# Reviewing a nanobody against phenylalanyl-tRNA synthetase subunit alpha

The starting design is a 122-residue nanobody that sits against a mostly helical face of its target, phenylalanyl-tRNA synthetase subunit alpha from Bacillales. Nothing here is measured: the structures are predicted, and every outcome is inferred from them.

Target sequence: MYFENTNLENLTADQELIVSIMKKHGLECDGGWDYERMTFDKRFDTREGRYYLRVFAYAISGDVGAHDAILTLMKPALGKYYYPHGVEYGDDEVYPAHLVKKCEEILKKVKLELDQFAIEPINKNNFEPVDAH

Starting nanobody: DVQLVESGGGLVQPGGSLRLSCAASGFVSSIFLMGWFRQAPGKEREFIGAILWSSGSTFYAVSVKGRFTISRDNSKNTLYLQMNSLRPEDTAVYYCAAILDDTDLDGPYGYWGQGTLVTVSS

Co-folded model of the target and the binder:
Amino acid sequence: MYFENTNLENLTADQELIVSIMKKHGLECDGGWDYERMTFDKRFDTREGRYYLRVFAYAISGDVGAHDAILTLMKPALGKYYYPHGVEYGDDEVYPAHLVKKCEEILKKVKLELDQFAIEPINKNNFEPVDAH
Amino acid sequence: DVQLVESGGGLVQPGGSLRLSCAASGFVSSIFLMGWFRQAPGKEREFIGAILWSSGSTFYAVSVKGRFTISRDNSKNTLYLQMNSLRPEDTAVYYCAAILDDTDLDGPYGYWGQGTLVTVSS
């Protein structure tokens, strides 16, 4: 399933800031070999199975892994893991309501913290966080 | 709760240097990240840089590249901003801010100082 109402989609900030805030909330970057994309993962082991909360990102400036990289976040997802096939995000999957609610709380905290320290990219204009003071 | 107090602002000539301080007090053991911001009159608030409190890792905006340095004194719970090669466009109110380990969803969760004015003028 995808989270439509987090306001994380299109949030742009310094890569090291994003990585640090994601890690604070248990979303680890396993880092692909892709110089343009990064994925942040949090694993949940439940009675119903193994699930991953994922936030995808892409570089708009610099390469992924470079100190000066700027990332834009994509729509977050919750998926069910099927060994050995991988993670399924389909809307026809059953997602535990308590897990969905927990993921929504995590994503809201990430959004609030990123808004306080969001960096305007070189080519981004006129963004102003309302809750900065 | 954490309280932040900036100091060290003032009038300085172009090409000069200034050191800002931000003293943190209260529940300082829960500080996750501290940072510096500035706001010039009629401009948007601008991020300058931040430090992860546990590791001491620093991050900077491109606009201050090589001119500004963030440091800290762990024994005094104090954040510093060393500003060198100052220019008239660096004139702003400078703010210190912090994020704690815990996030409160019921209101603003960032902590901000009141700011200190830096004026760069001949």

Numbering is sequential along each chain and follows no antibody scheme. Binder L33, F37, F47, A97 and I99 gather around target F117. On one side, CDR2 meets target E16 and S20; on the other, CDR3 lies along the target helix bearing K109, L112 and E113.

## L33I, G35W and F59R

The variant with L33I and G35W in CDR1 and F59R in CDR2 ranks lower than the start. Originally, binder L33 rests on target F117, G35 grazes that ring, and F59 lies against target E16. The variant has no reliable placement. Tryptophan may crowd the space beside target F117, but the three effects cannot be separated.

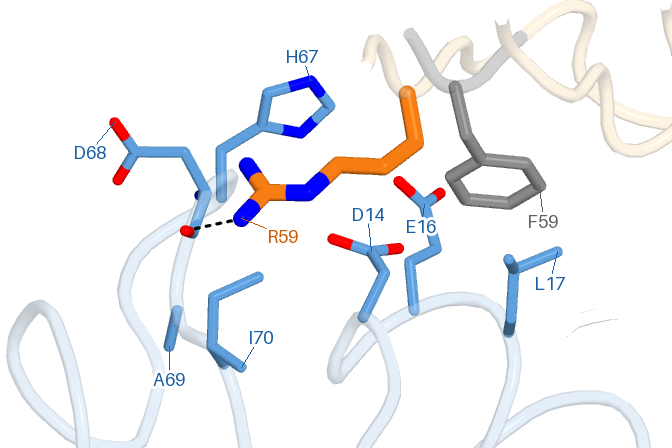
F59R near target D14, E16 and H67, with the old side chain gray, the new one orange and target residues blue. The close-ups each come from a single predicted structure, whose polar contacts are dashed; some don't hold up in repeat predictions, and the text doesn't count them.

## L52G

The CDR2 swap L52G is predicted to be tolerated, ranking about level with the start. Leucine touches target S20, whereas glycine keeps no consistent contact, so that touch appears to matter little. The swap is not kept.

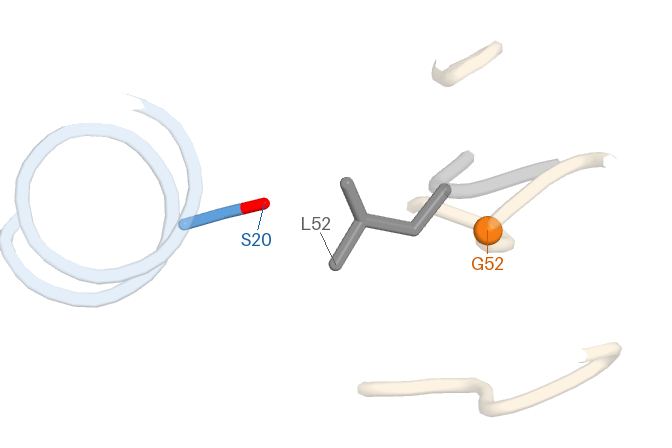
L52G beside target S20.

## T58K

T58K, also in CDR2, leaves the ranking essentially unchanged. Threonine only brushes target E16, and lysine finds no lasting partner despite its opposite charge. The nanobody shifts, and its L105 leaves target K108. The start remains the best design so far.

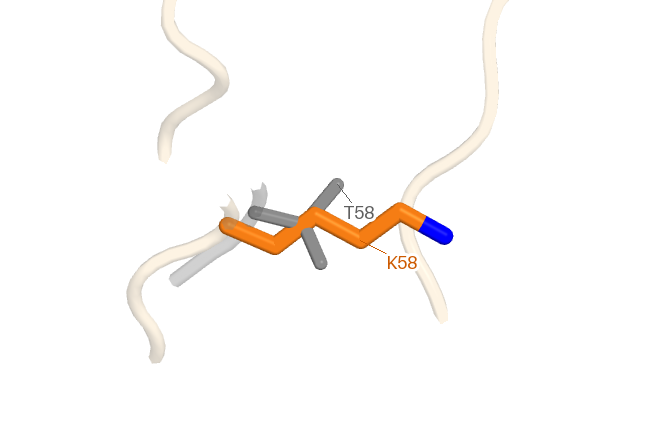
T58K, with no target residue close enough to be drawn.

## F59R, I99Y and T103E

Combining F59R with the CDR3 swaps I99Y and T103E is predicted to be damaging. In the start, binder F59 meets target E16, I99 sits against target E113 and F117, and T103 touches target K109 and hydrogen-bonds to E113. No dependable pose remains. Glutamate could repel target E113 and tyrosine could be too large, though neither is tested alone.

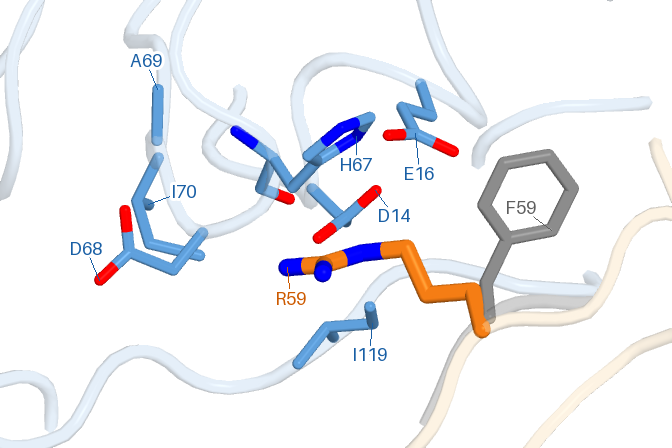
F59R near target D14, E16 and H67, with the variant laid onto the earlier design's pose.

## F59R, L100Y and G110Q

With L100Y and G110Q as its CDR3 partners, F59R gives a variant that ranks lower than the start. Binder L100 originally hydrogen-bonds to target K24 through its backbone, which tyrosine could in principle also do, and G110 skims target Q116. The new pose is too uncertain to interpret. All three arginine variants fare poorly, but none isolates F59R.

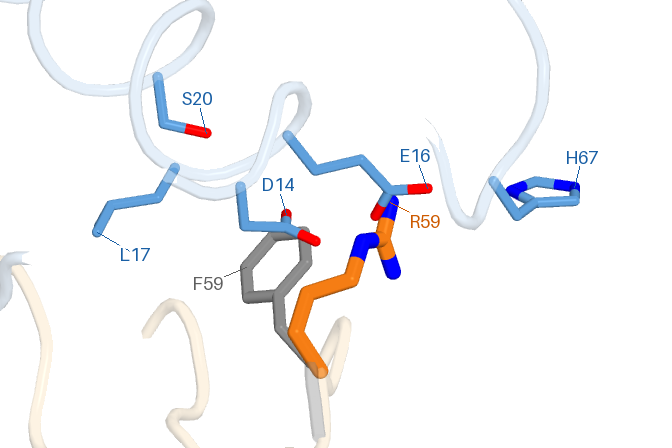
F59R near target E16, L17 and S20, with the variant superimposed on the earlier design's pose.

## F59K

On its own, F59K is predicted to be harmful. The ring that lay against target E16 is gone, and the nanobody cannot be placed with confidence. Lysine would seem to suit an acidic neighbour, so the contacts do not readily explain the result in this background.

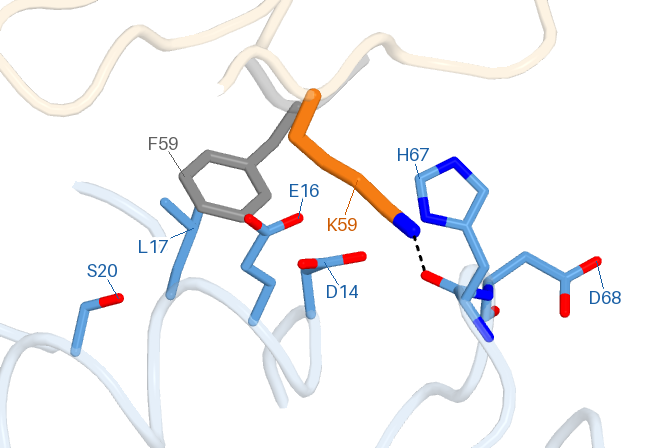
F59K with target D14, E16, L17 and H67.

## I99R

The CDR3 swap I99R ranks lower than the start. Isoleucine fits against target E113 and F117; with arginine, no convincing pose emerges. Although arginine could pair with the glutamate, a long, charged side chain probably fits poorly in the nonpolar cluster around target F117.

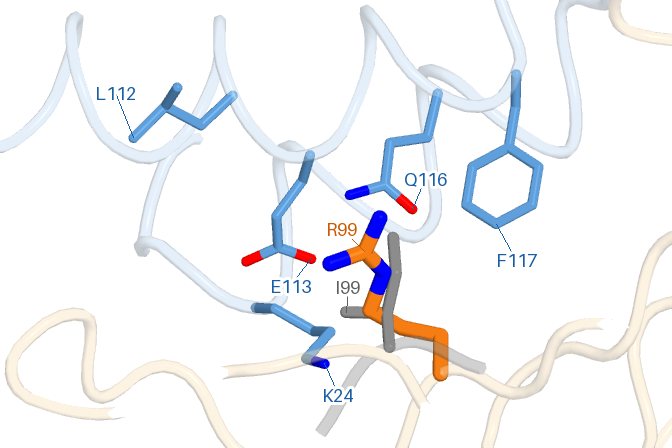
I99R among target K24, E113, Q116 and F117.

## G35K

In CDR1, G35K is predicted to be damaging. Glycine sits just within reach of target F117, and lysine leaves the complex without a well-defined arrangement. Together with the tryptophan variant, this suggests there is little room for a large side chain here.

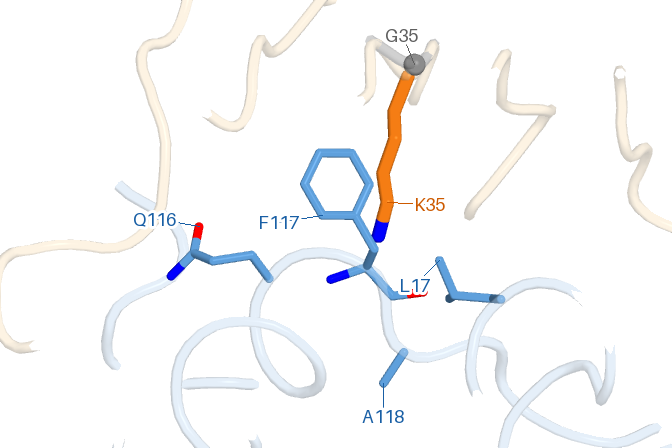
G35K near target L17, Q116 and F117, with the variant laid onto the earlier design's pose.

## T103H

T103H in CDR3 ranks lower, leaving the start as the best design so far. Threonine touches target K109 and hydrogen-bonds to target E113, while the histidine variant has no trustworthy pose. The larger ring may not fit where the loop approaches the helix.

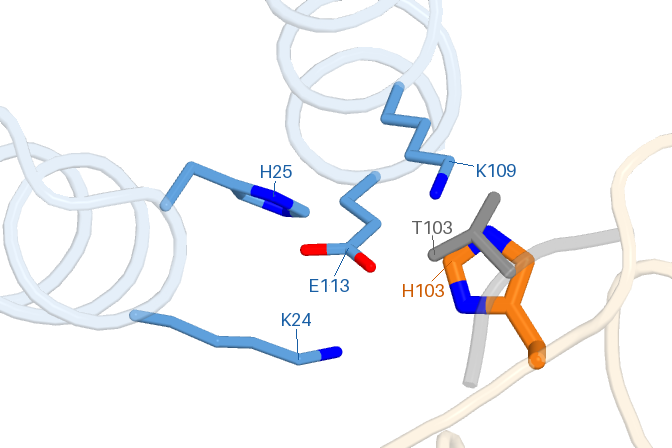
T103H with target K24, H25, K109 and E113.

## I99L

I99L is predicted to be advantageous and gives the best design so far. Leucine meets target E113 and F117 just as isoleucine does, and binder T103 now also rests against target E113. The side chain keeps its size and nonpolar character but branches farther from the backbone, which may let CDR3 settle more snugly.

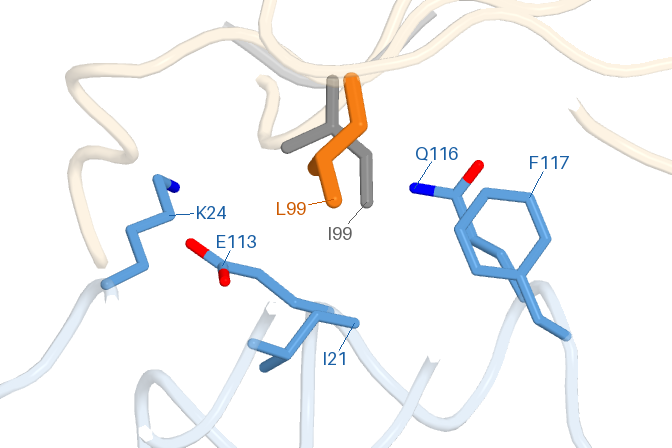
I99L among target I21, K24, E113 and F117.

## L99I, T103P and Y109F

Reverting with L99I while adding T103P and Y109F, all in CDR3, is predicted to be harmless, with no clear gain. In a shifted pose, binder I99 touches target E113 but not F117. P103 trades threonine's bond to target E113 for a backbone hydrogen bond to K109. Where Y109 met target L112 and Q116, F109 meets Q116 and F117 and adds a backbone bond to Q116.

Elsewhere, binder S57 gains a hydrogen bond to target E16 while D101 loses one to target K24. Such gains and losses may cancel. Only I99L is carried forward.

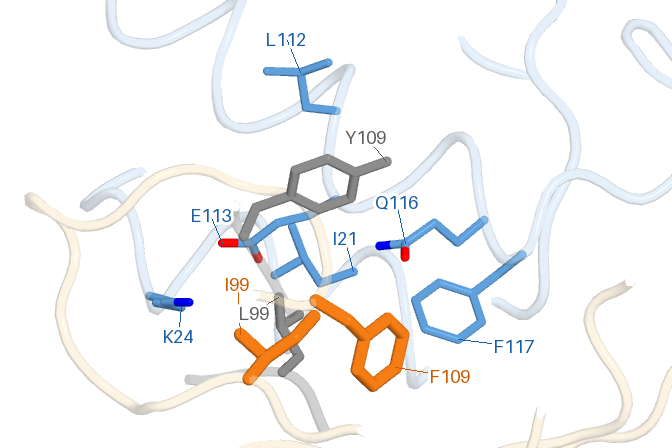
Y109F and L99I with target L112, E113, Q116 and F117.

## F32Q, L33F and F59P

The variant with F32Q, L33F and F59P ranks far lower than the I99L design. There, binder F32 covers target S20 and K24, L33 meets target F117, and F59 spans target D14, E16 and L17. With all three altered, no credible pose is found. Lost nonpolar contact, crowding or a proline-distorted backbone could each contribute.

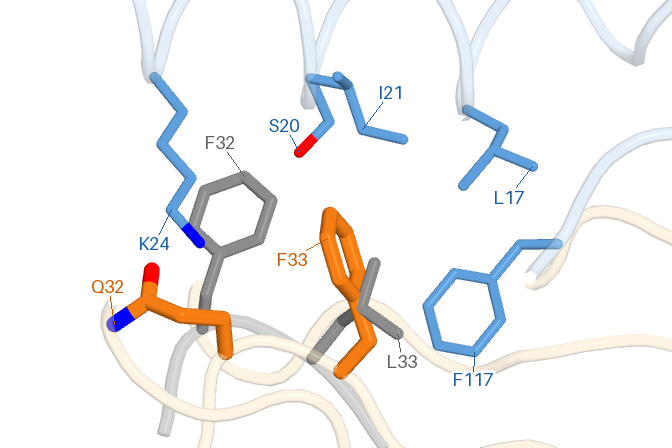
L33F and F32Q near target S20, K24 and F117.

## F32Q

F32Q alone is predicted to be severely damaging. The CDR1 ring lies across target S20 and K24, and with glutamine the placement becomes unreliable. A polar amide is probably a poor substitute against the hydrocarbon stem of that lysine. This swap could be enough to account for the previous result, though that does not clear its partners.

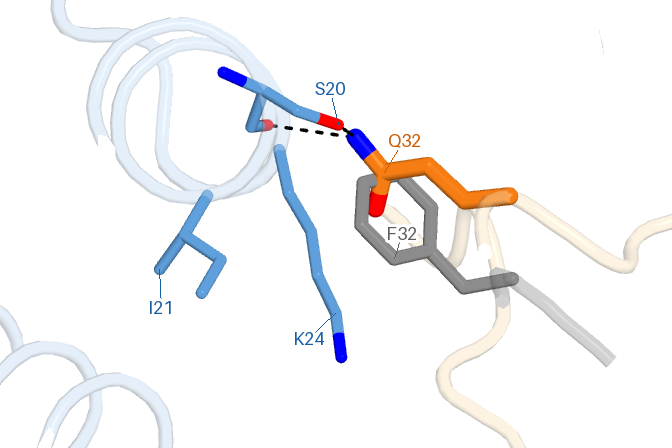
F32Q beside target S20, I21 and K24.

## F32L, F59K and Y109S

Together, F32L, F59K and Y109S rank far higher, and all three join I99L in the best design so far. Binder L32 preserves the contacts with target S20 and K24. K59 still lies along target D14, E16 and L17, but adds salt bridges to both acids and a hydrogen bond to the backbone of target H67. S109 only skims the helix where tyrosine met target L112 and Q116.

The pose shifts: binder L52 and S57 engage target E16 and L105 reaches target E105, while D101 and T103 lose their bonds to target K24 and E113, respectively. The lysine's network is a plausible source of the gain, yet F59K alone ranks lower in the starting background. Its value seems to depend on the other swaps, and no single one can take the credit.

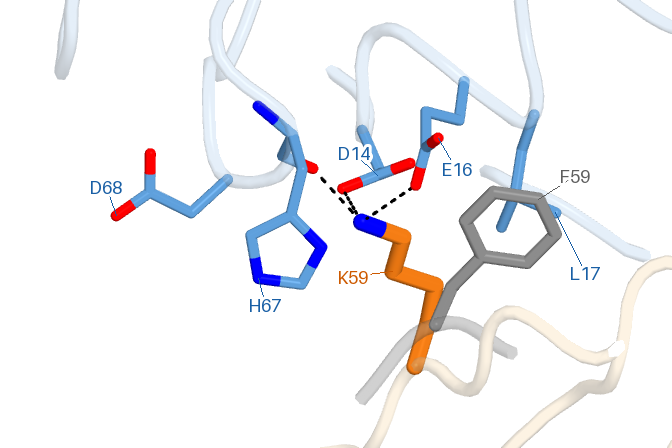
F59K with target D14, E16, L17, H67 and D68.

## S57G, S109F and G110L

S57G in CDR2, with S109F and G110L in CDR3, is predicted to be very harmful. Binder S57 supplies a hydrogen bond to target E16, while S109 and G110 make only glancing contact around target Q116. The variant cannot be positioned reliably. Losing the hydroxyl at 57, adding bulk at two adjacent positions, or both may be responsible.

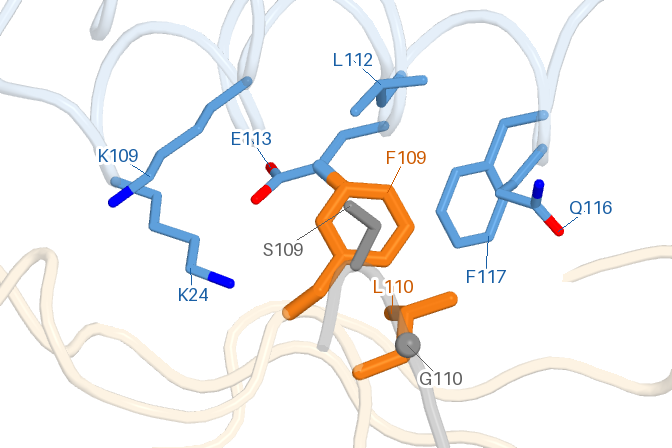
S109F and G110L near target L112, E113, Q116 and F117.

## S109V

S109V is predicted to be helpful and is kept. Where serine hardly reaches the helix, valine sits against target L112, E113 and Q116. Binder W112 gains packing against target Q116, though F47 loses target F117. A compact nonpolar side chain seems to fill space that serine leaves open.

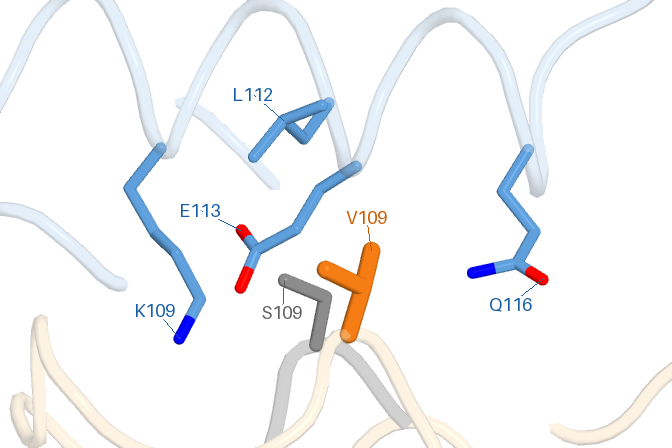
S109V against target K109, L112, E113 and Q116.

## F32L, F59K, I99L and Y109V together

The best design overall carries these four swaps. It ranks far higher than the start, and its interface is predicted with confidence.

Final nanobody: DVQLVESGGGLVQPGGSLRLSCAASGFVSSILLMGWFRQAPGKEREFIGAILWSSGSTKYAVSVKGRFTISRDNSKNTLYLQMNSLRPEDTAVYYCAALLDDTDLDGPVGYWGQGTLVTVSS

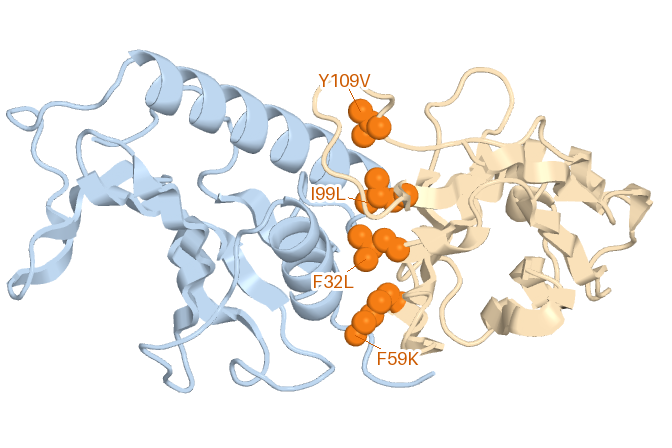
The whole final complex, with the target pale blue, the binder pale orange and side chains that differ from the start as orange spheres.

## What this target wants from a binder

The predictions favor a nonpolar cluster around target F117, formed by binder L33, F37, A97 and L99. Leucine does better than isoleucine at 99, and glycine at 35 appears to leave needed room. Binder position 32 favors a hydrophobic side chain, leucine or phenylalanine, over target S20 and K24. At 109, valine is preferred to serine, although aromatic rings are accommodated in earlier poses.

Polar contacts flank this core. Binder S57 and K59 engage the target's acidic D14 and E16 patch, the CDR3 backbone bonds to target K24 and K109, and binder W112 bonds to target Q116. Lysine at 59 is favored only in combination, so it is best kept with its accompanying swaps.

In the backgrounds tried, the predictions argue against glutamine at binder position 32, lysine at 35, arginine at 99 and histidine at 103. Arginine or proline at 59 and larger side chains at 110 also warrant caution, though they appear only alongside other swaps.